The target is TsaE from a Chlamydiota bacterium, a protein that helps bacteria make a modified base in their tRNA; the sequence shown may be only one of its domains. The binder is a nanobody, a single antibody domain that reaches its target mainly through three loops, CDR1 to CDR3. All structures and binding outcomes described here come from computer prediction, not from experiment. Residues are numbered sequentially along each chain as shown.

Target sequence: MITSSPSETQREGMRLARTLLPGSLVALFGDLGAGKTTLVKGIITELTSLSMDEIPSPTFTYLHTYEATPPIFHFDLYRLQNASDFTQMGFLDYFSEGGICLIEWPERIASILPKNTLTVTLSHLENGRRKIDVCES
Starting nanobody: QVQLQESGGGLVQAGGSLRLSCVASGRAVSALETVWFRQAPGKERKFVAAIAGEKIQYAESVKGRFTISRDNAKNTVHLQMNSLKPEDTAVYYCHSFDEARREAYWGKGTQVTVSS

Co-folded model of the target and the binder:
């Protein structure tokens, strides 16, 4: 899938959200500025009806939770050192709570990602475009 | 290499105050994003407060009661905790992230116990 604007990336996130089930994990790969957060905001908007302004990046807190059915767990692991820290913080339990996990910077915890994690890779293309590849692992 | 050392924990009556300190060595605290987390027995670590540059953020449960600050001269981040409640009982951890080095650090924690 190729998008030509942040709005198209957000709409792709909204479309992807409709395929997610309770217990789904989505691992989002891509460099800084590749559109991961824009895609995630599209997913969360679709699942919660919140506006884009009500969906801040987790940043320092590592995790933001959204009340929904199923609940949504948005991880931003940019600042996380390793998978051991993820476990010590008690975050591993969220994988089994039946919610939807959206994980930015999942390479920090690659060794503990469950089977059937949906892998989304965002890449820069020419002229402000993005390539969005979705694979089940 | 960066090390973080917490202090100032202890036993206090409900309604009381404590001041936690996180002293950094090996890096200026002005170069770090510093976060206090707390962990009650059997629970995950929860965000309490953060200071990064001029930005300060608090968990909703502590707004108005806790104040985070940075003392560059002593290379220390403080957490002033007022109007303490039994539910504030936890081990408090200092956590820092060094953006320039892309490294994260944890202190060993300090126990805070609030009795009713």
């Amino acid at each position: 899938m190729i998008t030509s604007s942040p709005s198209e990336t957000q709409r792709e996130g909204m479309r992807l959200a409709r395929t997610l089930l309770p217990g789904s994990l989505v691992a989002l790969f891509g460099d800084l500025g590749a559109g991961k957060t824009t895609l995630v905001k599209g997913i969360i908007t679709e699942l919660t009806s919140l506006s884009m302004d009500e969906i801040p990046s987790p940043t320092f807190t590592y995790l933001h939770t959204y009340e929904a059915t199923p609940p949504i767990f948005h991880f931003d692991l940019y600042r996380l050192q390793n998978a051991s820290d993820f476990t010590q913080m008690g975050f591993l339990d969220y994988f089994s709570e039946g919610g939807i996990c959206l994980i930015e910077w999942p390479e920090r915890i690659a060794s503990i990602l469950p089977k059937n994690t949906l892998t989304v890779t965002l890449s820069h293309l020419e002229n402000g475009r993005r390539k969005i590849d979705v694979c089940e692992s | 290499q960066v090390q973080l050392q917490e202090s100032g924990g202890g036993l206090v009556q409900a309604g009381g105050s404590l001041r936690l300190s996180c002293v950094a060595s090996g890096r200026a605290v002005s170069a770090l994003e510093t976060v206090w987390f707390r962990q009650a027995p059997g629970k995950e670590r929860k965000f309490v407060a953060a200071i990064a540059g001029e930005k300060i953020q608090y968990a909703e449960s502590v707004k108005g009661r806790f104040t985070i600050s940075r003392d560059n001269a002593k290379n220390t981040v403080h957490l002033q905790m007022n109007s303490l409640k039994p539910e504030d009982t936890a081990v408090y951890y200092c956590h820092s992230f060094d953006e320039a080095r892309r490294e994260a650090y944890w202190g060993k924690g300090t126990q805070v116990t609030v009795s009713s």

The site on the target combines loops with a helix. One loop offers F60, T61 and Y62, a second offers Y78, R79, L80 and Q81, and the helix presents D85, Q88, M89 and D93. R108 lies at the edge. So the surface is rich in aromatic and greasy groups, with charges of both signs among them.

In the starting model, binder E33 (CDR1) forms a salt bridge with target R79, while binder A50 and A52 (CDR2) sit against F60. In CDR3, F97 lies on Y78 and R79, and E99 hydrogen-bonds to Y78. The framework takes part too: F37, R45 and W106 rest on M89, and W106 also hydrogen-bonds to D85.

The first variant carries four edits: E33D, A50L, F97K and R102E. The old E33 pairs with R79 and touches F60, A50 touches F60, F97 covers Y78 and R79, and R102 lies on Y78 with the like charge of R108 nearby. The predicted binding call for this set against the target is a large loss, so the starting design stands. The model settles on no reliable pose, so no new contacts can be read. One likely contributor is F97K, which puts a positive charge where a ring had lain beside R79, but four edits together cannot be separated.

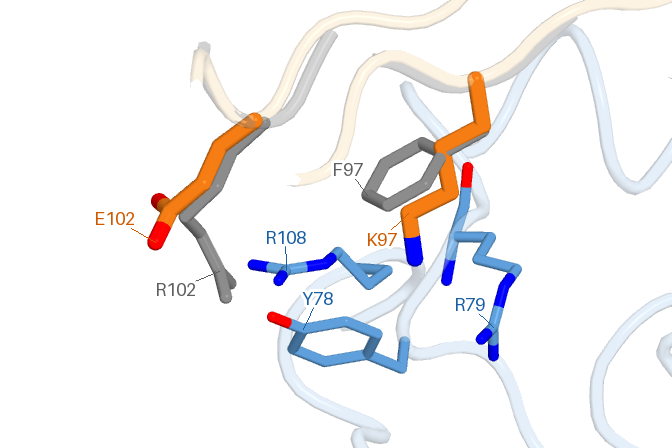
Close-up of R102E and F97K laid onto the earlier design's pose, with the old side chains gray, the new ones orange, and target residues Y78, R79 and R108 blue. Here and below, any dashes link polar atoms that lie close in one sampled model; the text follows the consensus of the predictions, so the two can differ.

The second variant pairs E33D with F97I. E33 again supplies the salt bridge to R79, and F97 the packing on Y78 and R79. When the pair is introduced into the best design so far, predicted binding to the target is much weakened, and the pair is dropped. The docking is again too uncertain to read. Isoleucine is greasy but has no aromatic ring, which may matter beside Y78, though the shorter acid at 33 could also contribute.

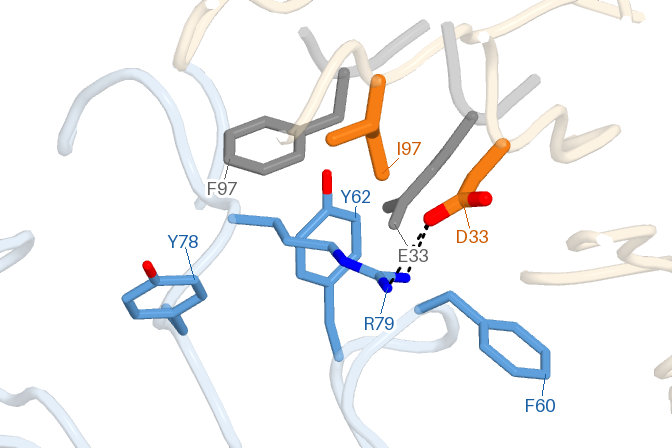
Close-up of F97I and E33D, with target residues F60, Y62, Y78 and R79.

The third variant makes one edit, F97L, at the residue that packs on Y78 and R79. Following F97L, the target is predicted to be bound far worse than by the best design so far, which remains unchanged. No dependable pose emerges, but with a single edit the cause is not in doubt: leucine does not replace phenylalanine here. The missing ring is the probable reason, since leucine is also hydrophobic.

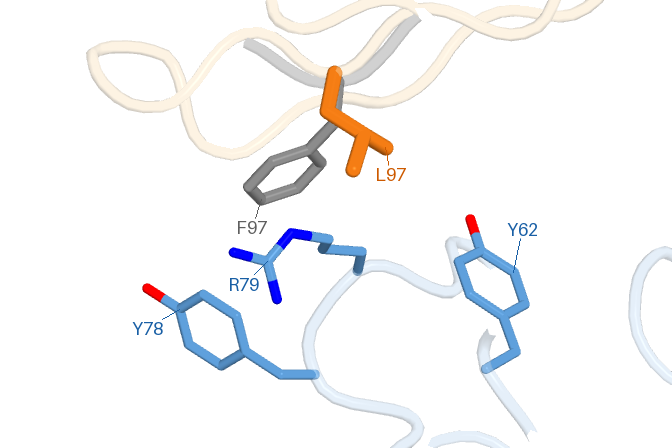
Close-up of F97L laid onto the earlier design's pose, with target residues Y62, Y78 and R79.

Next come E33D, A50K, F97I and A104Q. E33, A50 and F97 have the contacts already described, and A104 (CDR3) makes a hydrogen bond to Q81 through its backbone. If these four edits are made, binding to the target is likely to be much poorer, and none is kept. The new contacts cannot be traced. The loss of the ring at 97 is again a plausible factor, but A50K also places a charge against the greasy F60, and the variant cannot apportion blame.

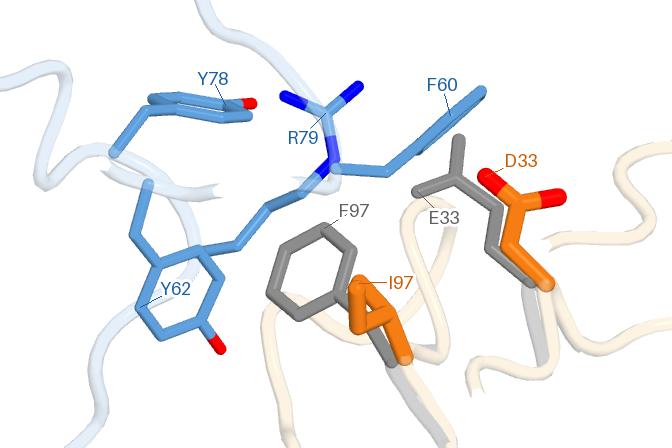
Close-up of F97I and E33D laid onto the earlier design's pose, with target residues F60, Y62, Y78 and R79.

The fifth variant joins F97Q to R102Q. F97 packs on Y78 and R79; R102 lies on Y78, near R108. Looking at the pair, the predicted binding verdict is strongly unfavorable, and the best design so far is still the starting one. The model offers no trustworthy interface. Glutamine at 97 swaps an aromatic surface for a polar one, which probably hurts; whether removing the charge at 102 helps or harms stays hidden.

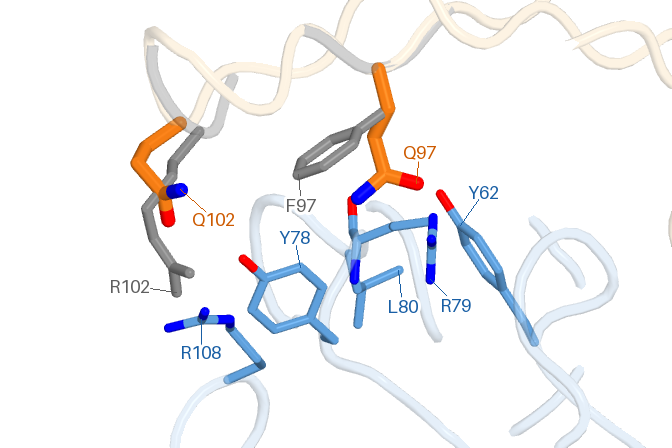
Close-up of R102Q and F97Q laid onto the earlier design's pose, with target residues Y62, Y78, R79, L80 and R108.

The sixth variant combines F97Y with R102A, at the same two positions. The predicted binding call for the pair against the target is a large loss, and neither edit is carried forward. The pose is unresolved. Tyrosine keeps the ring, so either its added hydroxyl is unwelcome or the trimmed side chain at 102 is missed; the contacts do not say which.

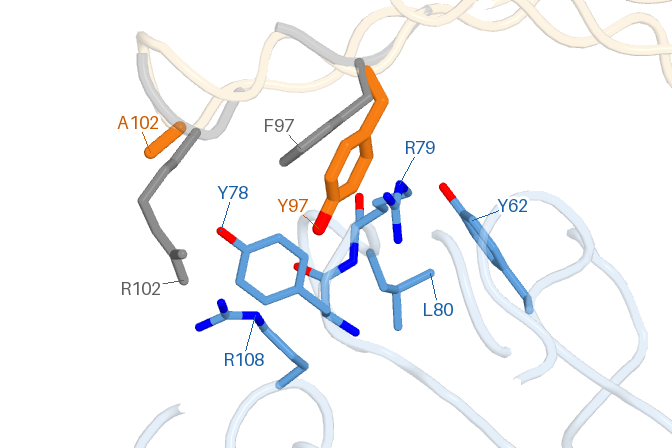
Close-up of F97Y and R102A laid onto the earlier design's pose, with target residues Y62, Y78, R79, L80 and R108.

The seventh variant has one edit, A104S. A104 touches the target through its backbone hydrogen bond to Q81. When A104S is introduced into the best design so far, predicted binding to the target is improved, and S104 is carried forward. The backbone bond to Q81 remains, and the serine side chain adds a hydrogen bond to the backbone of R79. That extra polar contact, which alanine's side chain cannot make, is the likely reason.

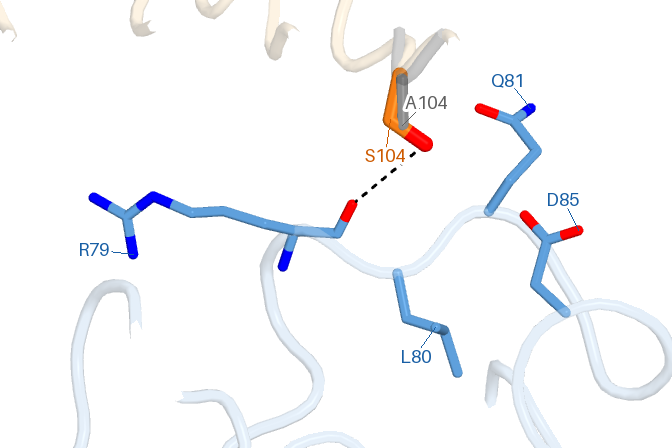
Close-up of A104S, with target residues R79, L80, Q81 and D85.

Built on S104, the eighth variant makes E33D, A52L, F97E and E99A. E33 pairs with R79, A52 touches F60, F97 packs on Y78 and R79, and E99 both packs on and hydrogen-bonds to Y78. Following these edits, the target is predicted to be bound far worse than by the best design so far, so all four are discarded. No firm contacts can be read. Alanine at 99 cannot make a side-chain hydrogen bond to Y78, one plausible cost among several.

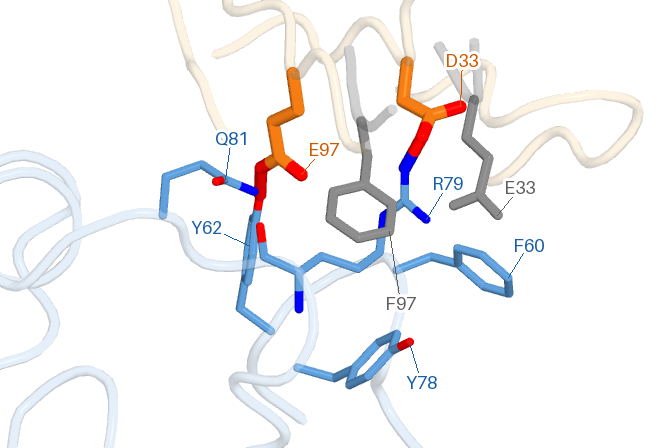
Close-up of F97E and E33D, with target residues F60, Y62, Y78, R79 and Q81.

The ninth variant pairs Q57K (CDR2) with H95F (CDR3). Q57 only grazes T59, F60 and T61, while H95 hydrogen-bonds to Y62 and rests on it. If both edits are made, binding to the target is likely to be better, and both are kept. K57 now packs on F60 and T61, and F95 leaves Y62 to lie on D85 and M89. A greasy ring against M89 is a sensible gain, but the two edits share the credit.

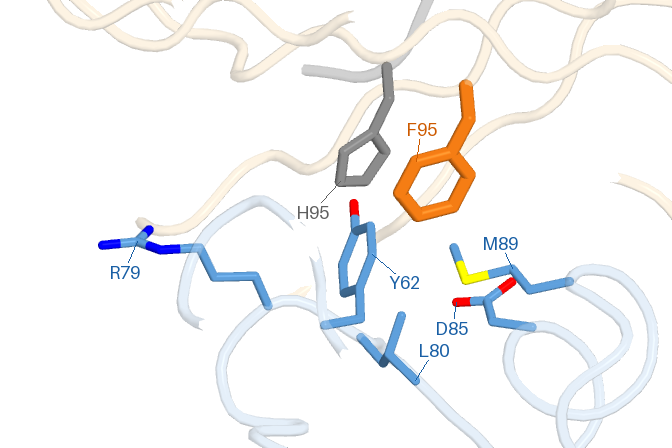
Close-up of H95F, with target residues Y62, R79, L80, D85 and M89.

The tenth variant changes I56, a CDR2 residue with no lasting contact to the target, in the edit I56T. Looking at I56T, the predicted binding verdict is neutral, and the best design so far keeps I56. T56 makes no lasting contact either, which fits the result.

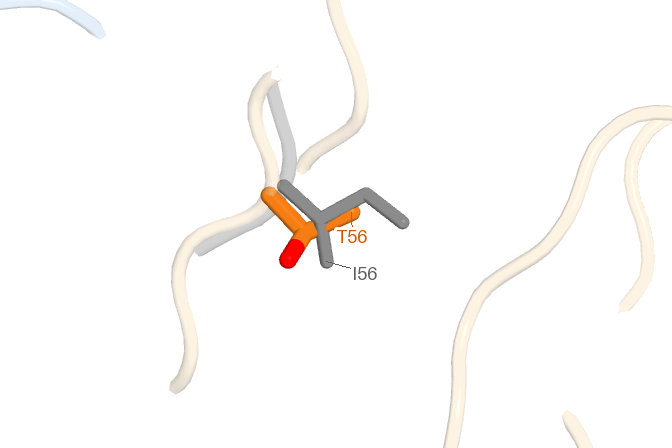
Close-up of I56T, where no target residue is close enough to be drawn.

The eleventh variant makes F95H and F97W. F95 packs on D85 and M89; F97 now lies on R79 and L80. The predicted binding call for the pair against the target is a large loss, and both phenylalanines stay. This time contacts can be read: H95 returns to Y62, with a hydrogen bond, and W97 packs on Y78 and R79. Contact with M89 and L80 is given up, so lost hydrophobic packing is a reasonable explanation, shared between the edits.

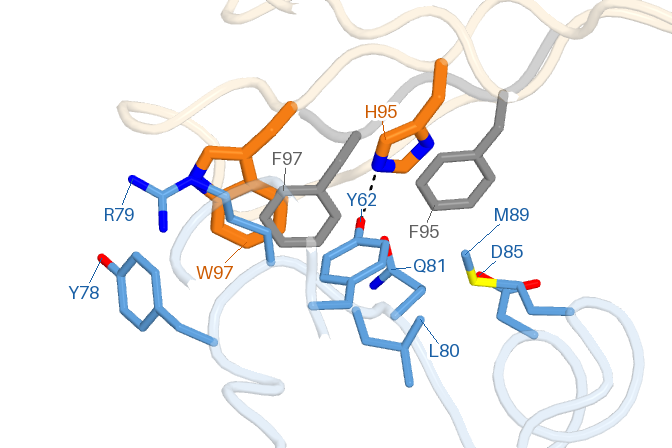
Close-up of F95H and F97W, with target residues Y62, Y78, R79, L80, Q81, D85 and M89.

The twelfth variant carries A52V, F95I, F97K and R102L. A52 touches F60, F95 covers D85 and M89, F97 covers R79 and L80, and R102 now lies along R108 despite their like charges. When the set is introduced into the best design so far, predicted binding to the target is greatly weakened, and nothing is kept. The interface cannot be modelled with confidence. Two aromatic rings vanish from CDR3 at once, a likely part of the trouble.

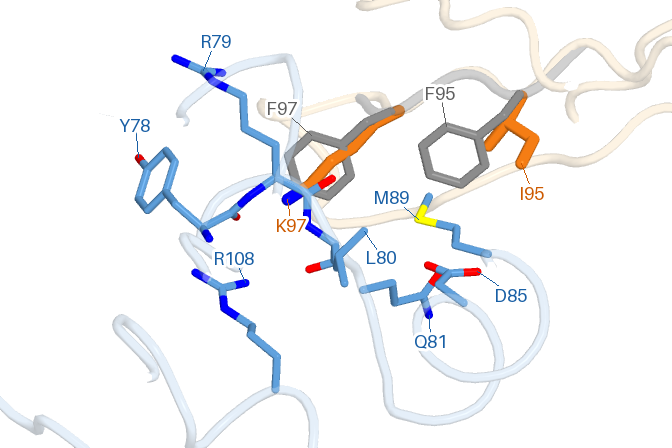
Close-up of F97K and F95I laid onto the earlier design's pose, with target residues Y78, R79, L80, Q81, D85, M89 and R108.

The thirteenth variant is the single edit E99K, at the residue that packs on and hydrogen-bonds to Y78. Following E99K, the target is predicted to be bound far worse than by the best design so far, and E99 stays. K99 holds no stable contact, and its neighbors shift: F95 moves from D85 to Y62, and F97 from L80 to Y78. Reversing the charge near R79 is the probable cause.

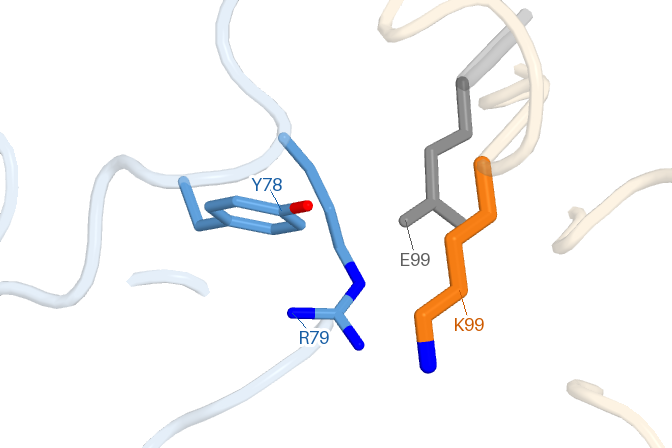
Close-up of E99K, with target residues Y78 and R79.

The fourteenth variant makes E33R, V35Y, A52Y and F95H. E33 pairs with R79, V35 touches Y62, A52 touches F60, and F95 lies on D85 and M89. If all four edits are made, binding to the target is likely to be much poorer, so they are set aside. No pose is reliable enough to describe. E33R would set one positive charge against another at R79, a likely penalty, though not the only candidate.

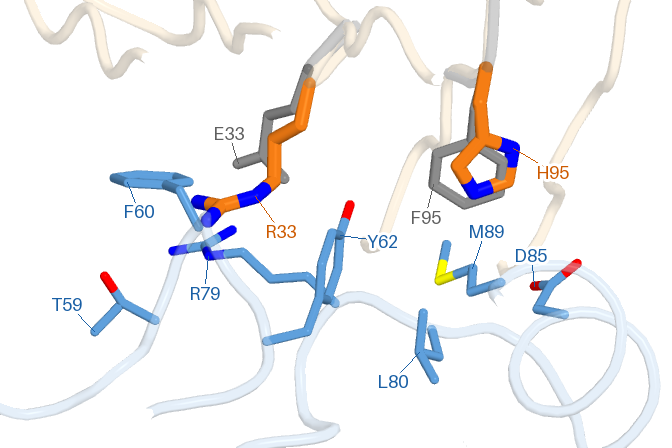
Close-up of E33R and F95H laid onto the earlier design's pose, with target residues T59, F60, Y62, R79, L80, D85 and M89.

The fifteenth variant combines E33D, A52S, K55E and A100P. E33 pairs with and packs on R79, A52 and K55 touch F60, and A100 has no lasting contact. Looking at the four together, the predicted binding verdict is favorable, and all are carried forward. D33 keeps the salt bridge, S52 and E55 still rest on F60, and P100 remains clear of the target. The contacts barely change, so they do not explain the gain or show which edit brings it.

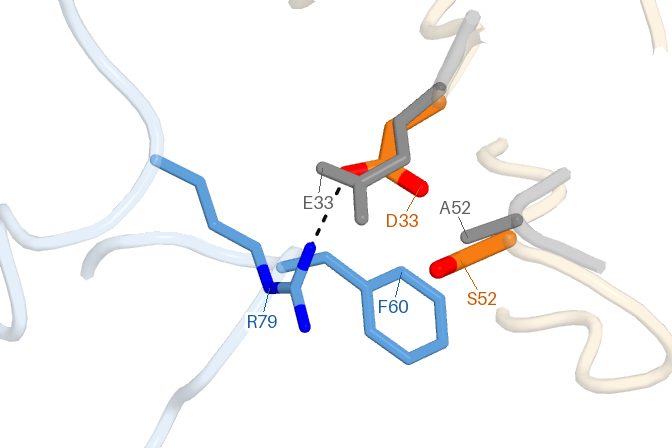
Close-up of E33D and A52S, with target residues F60 and R79.

The last variant is A31D, in CDR1, where A31 has no lasting contact with the target. The predicted binding call for A31D against the target is no change, and A31 is retained. D31 touches nothing steadily either, as expected for a position outside the interface.

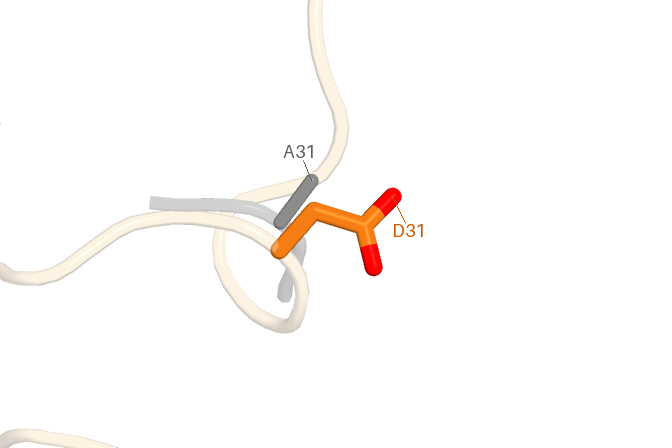
Close-up of A31D, where no target residue is close enough to be drawn.

The overall best is therefore the fifteenth variant, which carries E33D, A52S, K55E, Q57K, H95F, A100P and A104S. It is predicted to bind far better than the starting design, through a confidently modelled interface.

Final sequence: QVQLQESGGGLVQAGGSLRLSCVASGRAVSALDTVWFRQAPGKERKFVAAISGEEIKYAESVKGRFTISRDNAKNTVHLQMNSLKPEDTAVYYCFSFDEPRRESYWGKGTQVTVSS

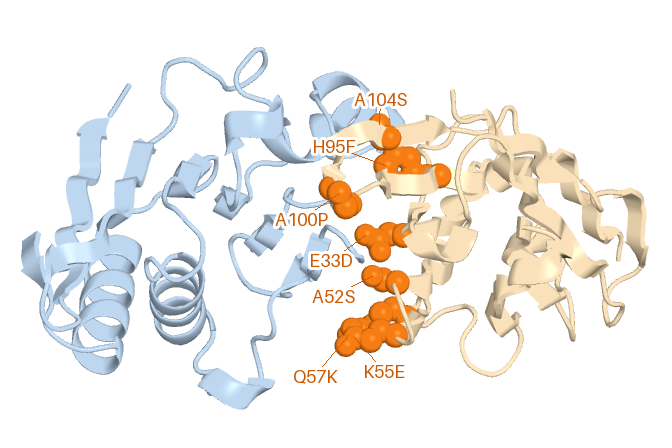
The whole final complex, with the target pale blue, the binder pale orange, and the side chains that differ from the start shown as orange spheres.

What, then, does this target want from a binder? The predictions favor phenylalanine at 97, against R79 and L80: every replacement tried is much worse, and leucine fails alone, though tyrosine and tryptophan were tested only alongside other edits. They favor an acid at 99 beside Y78, and warn clearly against lysine there. At 33 an acid suits R79; aspartate works in the final design, so its presence in earlier losing sets does not condemn it. Serine at 104 is a clear single gain, adding polar contacts near R79 and Q81.

Other lessons are less certain. Phenylalanine at 95, on D85 and M89, and lysine at 57, by F60 and T61, arrive together, so their shares are unknown. Small residues at 50 and 52 suit F60 in the best design, while larger ones appear only in losing sets. Position 102 is unresolved, because every edit there comes with a change at 97. Positions 31 and 56 lie outside the interface, and the single edits tried there change little.